The target is a DUF4258 domain-containing protein from the Microgenomates group.

Target sequence: MASHQRTYKNIVFTKHAAERMALRSIADHSVWETITYPESVKSEQKQSKRYIKTINGRRHFVVASYLPAEKKYLVVSTWIRGEDDRVPLAWTLITLPFKLLWKIALFIIKRISKL

Starting binder sequence: STEELRALSNKEKRLALRILAELMDAIYASGLKEAADRNVDEMVVFLLDLQENPSKEMYEKIDDFGIIFDDYLRSGGSEEIFDELENNFMSIVN

Predicted complex (target, then binder):
Amino acid sequence: MASHQRTYKNIVFTKHAAERMALRSIADHSVWETITYPESVKSEQKQSKRYIKTINGRRHFVVASYLPAEKKYLVVSTWIRGEDDRVPLAWTLITLPFKLLWKIALFIIKRISKL
Amino acid sequence: STEELRALSNKEKRLALRILAELMDAIYASGLKEAADRNVDEMVVFLLDLQENPSKEMYEKIDDFGIIFDDYLRSGGSEEIFDELENNFMSIVN
């Protein structure tokens, strides 16, 4: 991590995550609370976990990886479900999630490789 | 999945990024900016999970990917920014 990266207690924020926090009005303390006292924790893959907690009616999602050597959590992403999705729920359901975009890209590549 | 990405050649990795960038630009241009922002976040998480034991430098490259991708979308799909994004991406996945 760069020496001037944003920190709060045992949390380090990537520049991208910090930018998202500003856009979404997410406080450092709320991220720390979500990681420290989560209502739900889900494993993503090898190294990251998704921490979930509702704080003051805002459902916080935090994706962080624990750095054992530094004994800190690196926050790579954070958002609010429902508030930051100001579009109707129906619009949220029609968005193309990353997993689908990835599959589309792979499909196109396979078609091109056979040509 | 991360396995599928590792199996791609360098040309295929570059093409995959181009396809993703074009799809993301279309989503962003259609007014679904919050959905596009979420997808950039998911891409960053995907790249992090690709790594076994990322160095400080690797964490910074992955962080930069999100920042450069956001700039790409805000620019309306600038080819100059895409070139920067592609160079960064290849430094992460190779």
């Amino acid at each position: 991590m760069a020496s001037h990266q944003r920190t709060y207690k045992n949390i380090v924020f990537t520049k991208h995550a910090a930018e998202r926090m500003a856009l979404r009005s997410i406080a450092d303390h709320s991220v720390w609370e979500t990681i420290t006292y989560p209502e739900s924790v889900k494993s993503e893959q090898k190294q990251s976990k998704r921490y979930i907690k509702t704080i003051n009616g805002r459902r916080h999602f935090v994706v962080a990886s624990y750095l054992p050597a530094e004994k800190k959590y690196l926050v790579v992403s954070t958002w609010i479900r429902g508030e930051d999705d100001r579009v109707p729920l129906a619009w949220t359901l029609i968005t193309l999630p990353f997993k689908l975009l990835w599959k589309i890209a792979l499909f196109i590549i396979k078609r091109i490789s056979k040509l | 999945s991360t396995e599928e990405l590792r199996a791609l050649s360098n040309k295929e990795k570059r093409l995959a990024l181009r396809i993703l960038a074009e799809l993301m630009d279309a989503i962003y241009a259609s007014g679904l900016k919050e959905a596009a922002d979420r997808n950039v976040d998911e891409m960053v998480v995907f790249l992090l999970d690709l790594q076994e034991n990322p160095s400080k430098e690797m964490y910074e490259k992955i962080d930069d990917f999100g920042i450069i991708f956001d700039d790409y979308l805000r620019s309306g799909g600038s080819e100059e920014i895409f070139d920067e994004l592609e160079n960064n991406f290849m430094s992460i996945v190779n």

All structures and binding outcomes here are computed predictions rather than measurements.

Problem: The binder's Leu48, in its third helix, rests against target Val76. Does mutating Leu48 to Phe compromise predicted recognition of the target?

Solution: No, predicted recognition is essentially unaffected. The ring reaches target Ser65 and Leu74 as well as Val76, while binder Asp37 loses a salt bridge to target Arg20. The extra contact brings no net gain, so Leu48 stays.

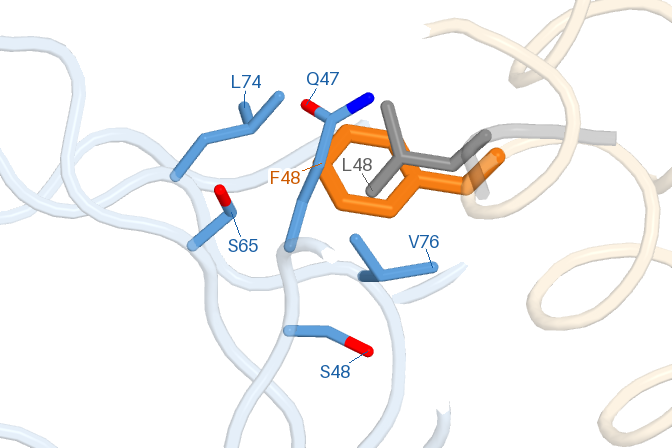
Leu48 to Phe near target Ser65, Leu74 and Val76, with the old side chain gray, the new one orange and target residues blue. Throughout, dashed lines are the polar contacts of just the one model drawn; the discussion ignores those that don't recur across predictions.

Problem: Binder Asn39, in the same helix, hydrogen bonds to the backbone of target Leu96 and Phe98 and touches Pro97 and Phe98. Does Asn39 to Gln strengthen the binder's predicted hold?

Solution: Yes, it strengthens modelled binding. Gln keeps those contacts and adds target Leu101. Its extra methylene probably lets it meet this hydrophobic patch while the amide still satisfies the backbone. This mutant becomes the working design.

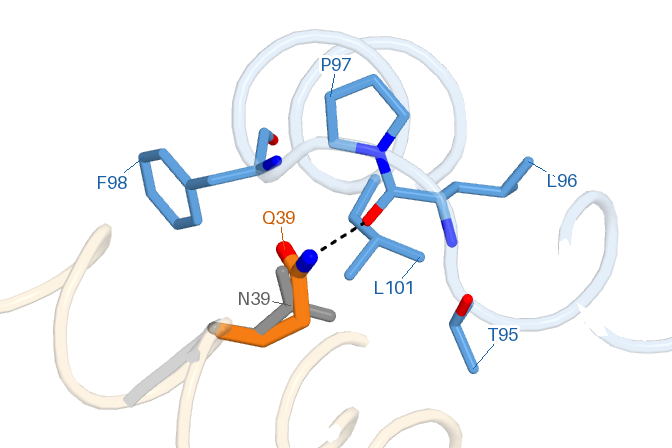
Asn39 to Gln beside target Leu96, Pro97, Phe98 and Leu101.

Problem: Binder Asp37 lies against target Arg20 and hydrogen bonds to it through its own backbone. Is predicted binding lost with Asp37 to Leu?

Solution: No, the model shows a gain. Both contacts survive, since a backbone bond needs no particular side chain. Leu may simply be a better surface for the hydrocarbon stem of the arginine, and it also favors a helix more than Asp does. Leu37 is carried forward.

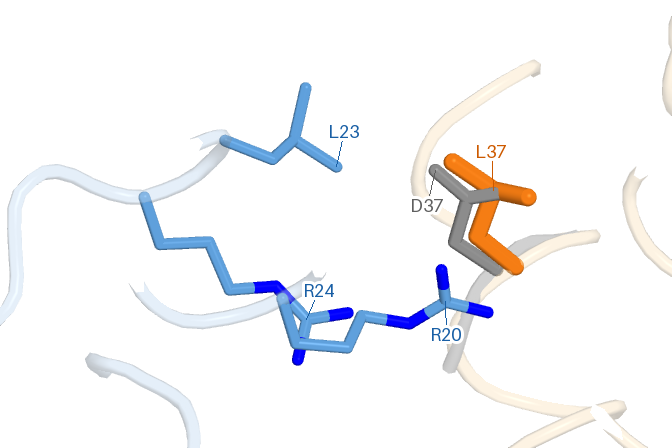
Asp37 to Leu with target Arg20, Leu23 and Arg24.

Problem: Binder Arg38 leans on target Trp79, close to the positive charges of target Arg50 and Arg81. Is the Arg38 to Gln mutant expected to bind worse?

Solution: No, better, by the prediction. Gln still meets Trp79 and now hydrogen bonds to target Arg24. Removing a positive charge from among arginines likely relieves repulsion. Gln38 joins the working design.

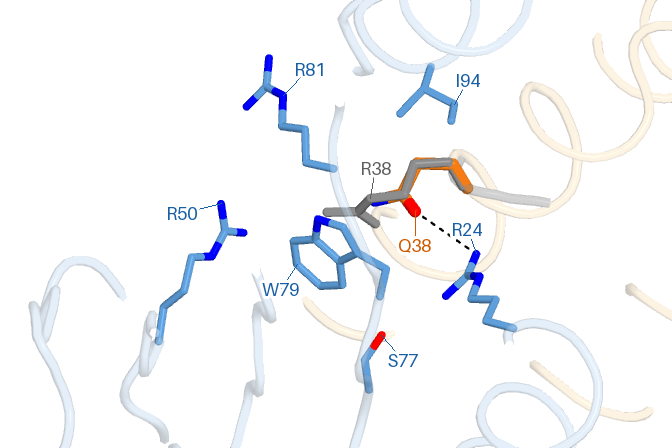
Arg38 to Gln among target Arg24, Arg50, Trp79 and Arg81.

Problem: Binder Gln38 now contacts both Arg24 and Trp79 of the target. Is the Gln38 to Asp mutant a weaker or stronger partner?

Solution: Weaker, the prediction suggests. Asp forms salt bridges with target Arg24 and Arg81 but loses touch with Trp79. Those ion pairs may not repay the lost packing and the cost of stripping water from a carboxylate. Gln38 remains.

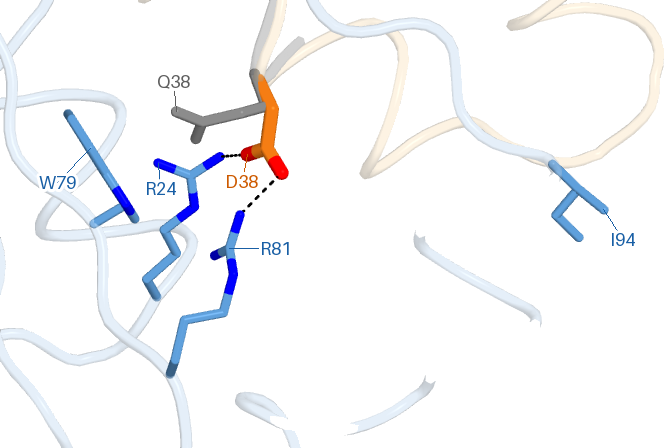
Gln38 to Asp near target Arg24, Trp79 and Arg81.

Problem: Binder Glu52, in the loop after the third helix, makes a salt bridge with target Lys46. Does Glu52 to Val compromise recognition?

Solution: No, computed recognition is about the same. Val gives up the bridge and only grazes target Gln47. A charge pair between flexible loops is probably worth little here. The working design keeps Glu52.

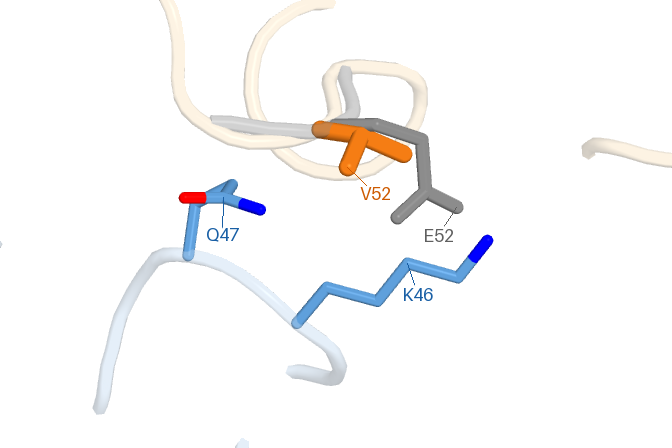
Glu52 to Val beside target Lys46 and Gln47.

Problem: Binder Val45, in the third helix, sits against target Gln45 and Val63. Does Val45 to Ile strengthen the binder's grip?

Solution: Yes, predicted binding is stronger. Ile retains both contacts and extends to Ser77 and Trp79 on the target's sheet. One more methyl group seems to fill space that Val leaves open. Ile45 is adopted.

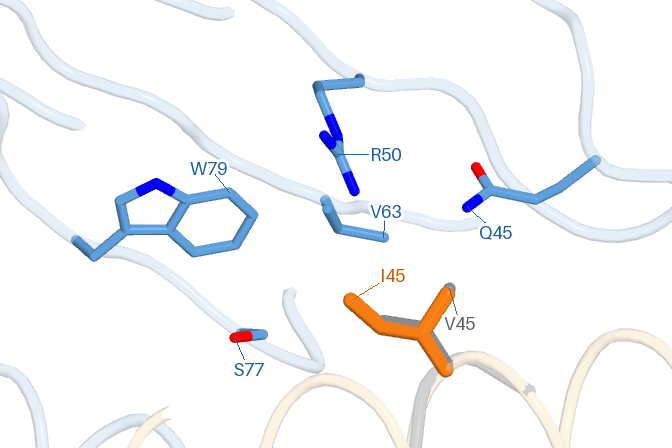
Val45 to Ile against target Gln45, Val63, Ser77 and Trp79.

Problem: Binder Glu52 still pairs with target Lys46. Is binding lost with Glu52 to Asp?

Solution: No, it is preserved in the model. The shorter acid makes the same salt bridge. Together with the Val mutant, this suggests a tolerant position, and the working design is unchanged.

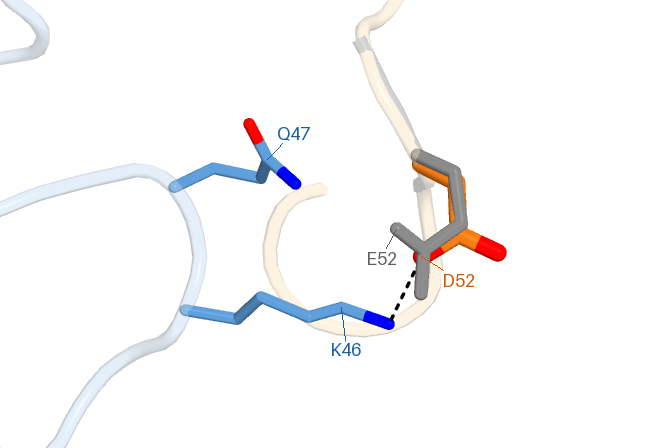
Glu52 to Asp next to target Lys46 and Gln47.

Problem: On the binder, Glu4 in the first helix touches target Leu106, Leu48 touches target Gln47 and Val76, and Glu52 pairs with target Lys46. Is a mutant combining Glu4 to Arg, Leu48 to Phe and Glu52 to His going to bind worse?

Solution: Yes, it is predicted to bind worse. Arg4 still meets Leu106, Phe48 contacts Leu74 and Val76 and bonds to Gln47 through its backbone, and His52 finds no lasting partner. Removing two acids and adding a base may suit this positively charged target poorly, but no single mutation can be blamed. None is kept.

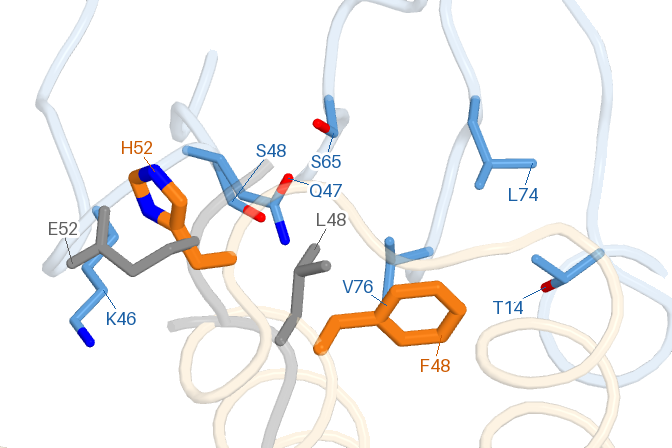
Leu48 to Phe and Glu52 to His, with target Lys46, Gln47, Leu74 and Val76.

Problem: Binder Leu37 covers target Arg20 and bonds to it through the backbone. Is the Leu37 to Trp mutant a weaker or stronger partner?

Solution: Weaker, it appears from the model. Trp keeps both interactions and adds target Leu23, so the contacts do not explain the decline. The indole may be too bulky for a site where a medium-sized side chain does best. Leu37 stays.

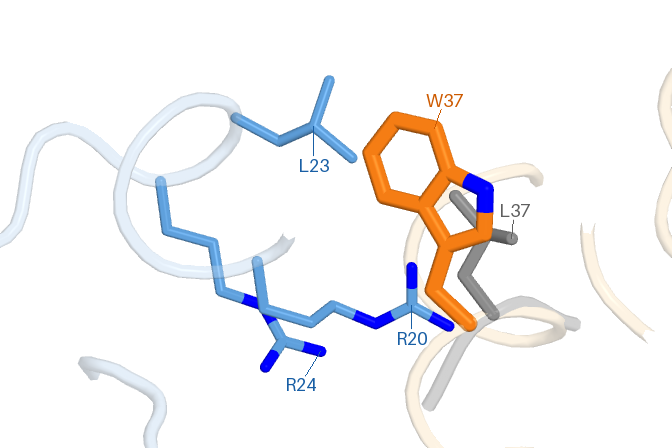
Leu37 to Trp by target Arg20, Leu23 and Arg24.

Problem: Binder Ala29, Leu50 and Arg74, in the second, third and fourth helices respectively, make no consistent contact with the target. Do Ala29 to Gln, Leu50 to Tyr and Arg74 to Glu together compromise recognition?

Solution: No, predicted recognition improves. None of the new residues makes a lasting target contact either, although binder Glu4 gains packing and a hydrogen bond with target Trp102. The effect is presumably indirect, perhaps through the binder's fold or its more negative charge, and cannot be assigned to one mutation. All three enter the working design.

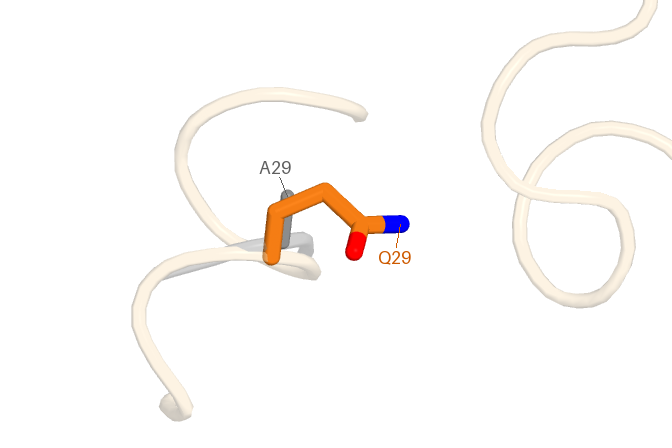
Ala29 to Gln, with no target residue near enough to show.

Problem: Binder Tyr59, in the fourth helix, lies across target Ser65, Leu67 and Leu74 and hydrogen bonds to Ser65. Does Tyr59 to Met strengthen the binder's hold?

Solution: No, predicted binding gets much weaker. Met keeps only the Leu74 contact. A slim, flexible chain apparently cannot replace a broad ring that both covers the leucines and presents a hydroxyl to the serine. Tyr59 is retained.

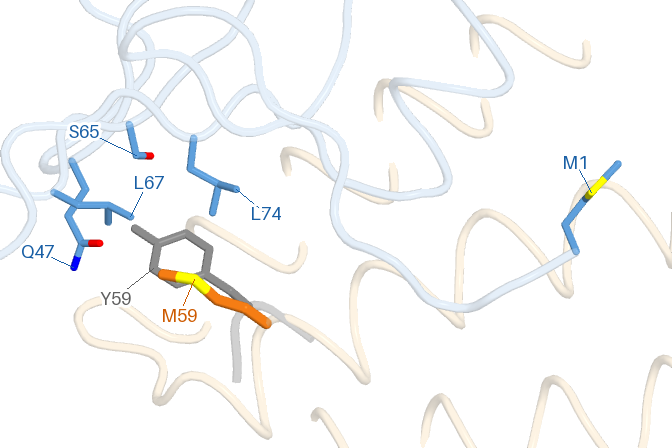
Tyr59 to Met facing target Ser65, Leu67 and Leu74.

Problem: Binder Glu34, near the start of the third helix, forms a salt bridge with target Arg24. Is binding lost with Glu34 to Leu?

Solution: Yes, predicted binding declines sharply, and the binder can no longer be placed reliably on the target. Leu cannot pair with Arg24, which suggests that this salt bridge matters far more than the one at binder position 52. With no trustworthy structure, that reason is tentative. Glu34 stays.

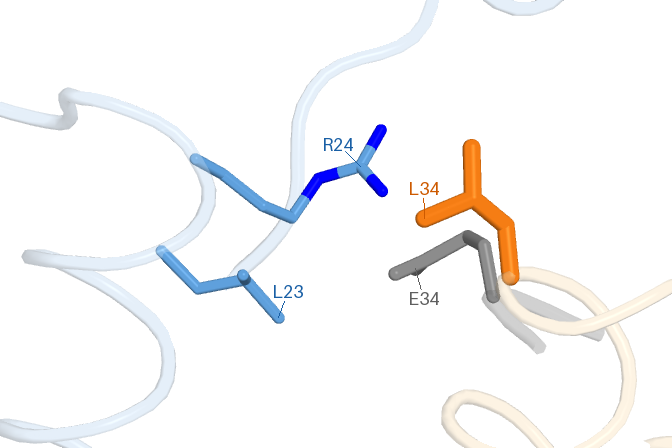
Glu34 to Leu near target Leu23 and Arg24.

Problem: The backbone of binder Gln51, in the loop after the third helix, hydrogen bonds to target Gln47. Is the Gln51 to Arg mutant going to bind worse?

Solution: Yes, worse in the prediction. Arg makes no stable contact, and nearby binder Leu48 and Asp49 lose interactions with target Gln47 and Lys46. A positive charge near that lysine may unsettle the way the two loops meet. The working design keeps Gln51.

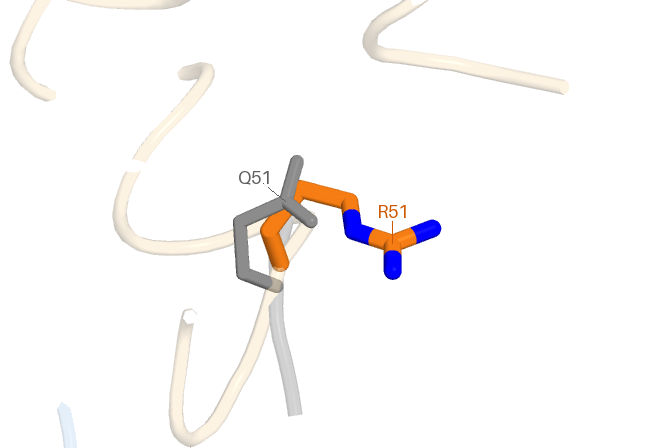
Gln51 to Arg, with no target residue within drawing range.

Problem: Binder Ile45 touches target Gln45, Val63, Ser77 and Trp79. Is the reversion of Ile45 to Val a weaker or stronger partner?

Solution: Weaker, as modelled. The contacts with Ser77 and Trp79 disappear, mirroring the earlier mutation and supporting the idea that the extra methyl fills useful space. Ile45 remains.

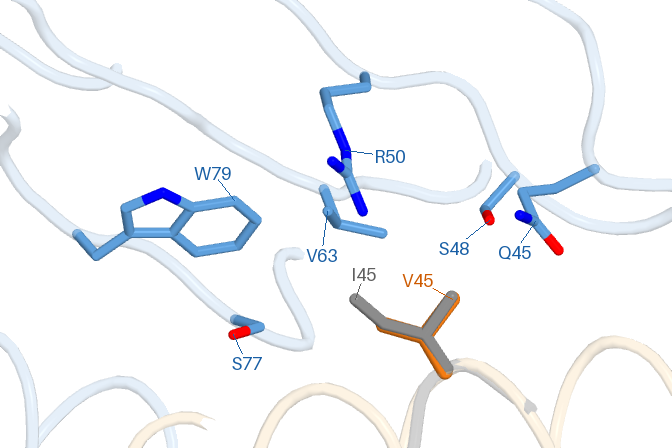
Ile45 to Val with target Gln45, Val63, Ser77 and Trp79.

Problem: Binder Ser1 just brushes target Trp102, and Ile45 nestles against the target's sheet. Binder Asp70, in the fourth helix, hydrogen bonds to target His16 and pairs with Arg20, close to the like charge of Glu19. Do Ser1 to Asp, Ile45 to Glu and Asp70 to Glu together compromise recognition?

Solution: Yes, predicted recognition is severely compromised, and no dependable binding arrangement emerges. Forcing a carboxylate against target Val63 and Trp79 is a plausible cause, but the mutations are not tested separately. All three are discarded.

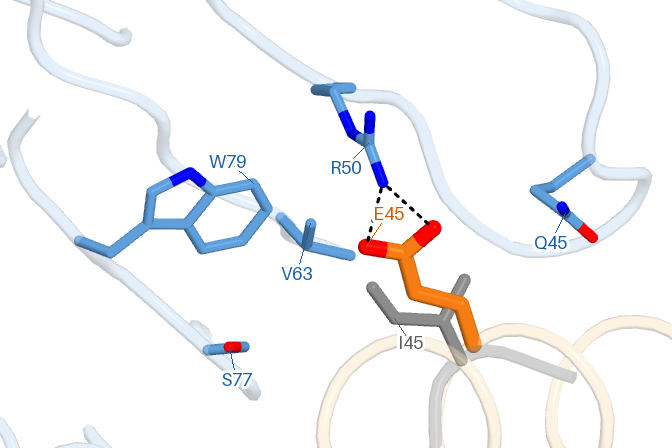
Ile45 to Glu near target Gln45, Val63, Ser77 and Trp79.

The best design overall is the working design, carrying Gln29, Leu37, Gln38, Gln39, Ile45, Tyr50 and Glu74. It is predicted to bind far better than the starting binder, with a confidently modelled interface.

Final binder sequence: STEELRALSNKEKRLALRILAELMDAIYQSGLKEAALQQVDEMVIFLLDYQENPSKEMYEKIDDFGIIFDDYLESGGSEEIFDELENNFMSIVN

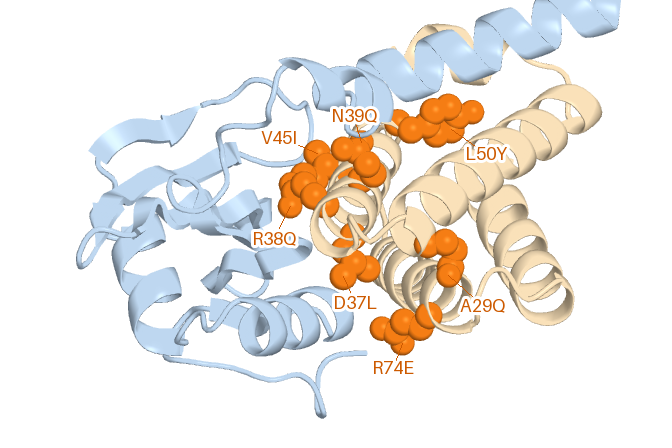
The final complex, with the target pale blue, the binder pale orange and side chains that differ from the start as orange spheres.

The predictions favor a binder that grips this target mainly through its third and fourth helices. They favor Ile at binder position 45 against target Val63 and Trp79, Tyr at 59 over target Ser65, Leu67 and Leu74, and a medium-sized hydrophobe at 37 along target Arg20. Gln suits position 38, between target Arg24 and Trp79, and position 39, where it bonds to the target's backbone beside Phe98. An acid at 34 appears important for pairing with target Arg24.

The final model also pairs binder Asp41 and Asp70 with the target's arginines and lays Leu5, Leu8, Leu15, Ile19 and Leu20 along the target's hydrophobic C-terminal helix, though none of these is tested alone. Binder positions 48 and 52 tolerate the substitutions tried singly.

The predictions argue against Arg at binder positions 38 and 51, Asp at 37 or 38, Trp at 37, Leu at 34, Met at 59, and a smaller or probably a charged side chain at 45. On this target, an added contact or salt bridge does not by itself promise better predicted binding.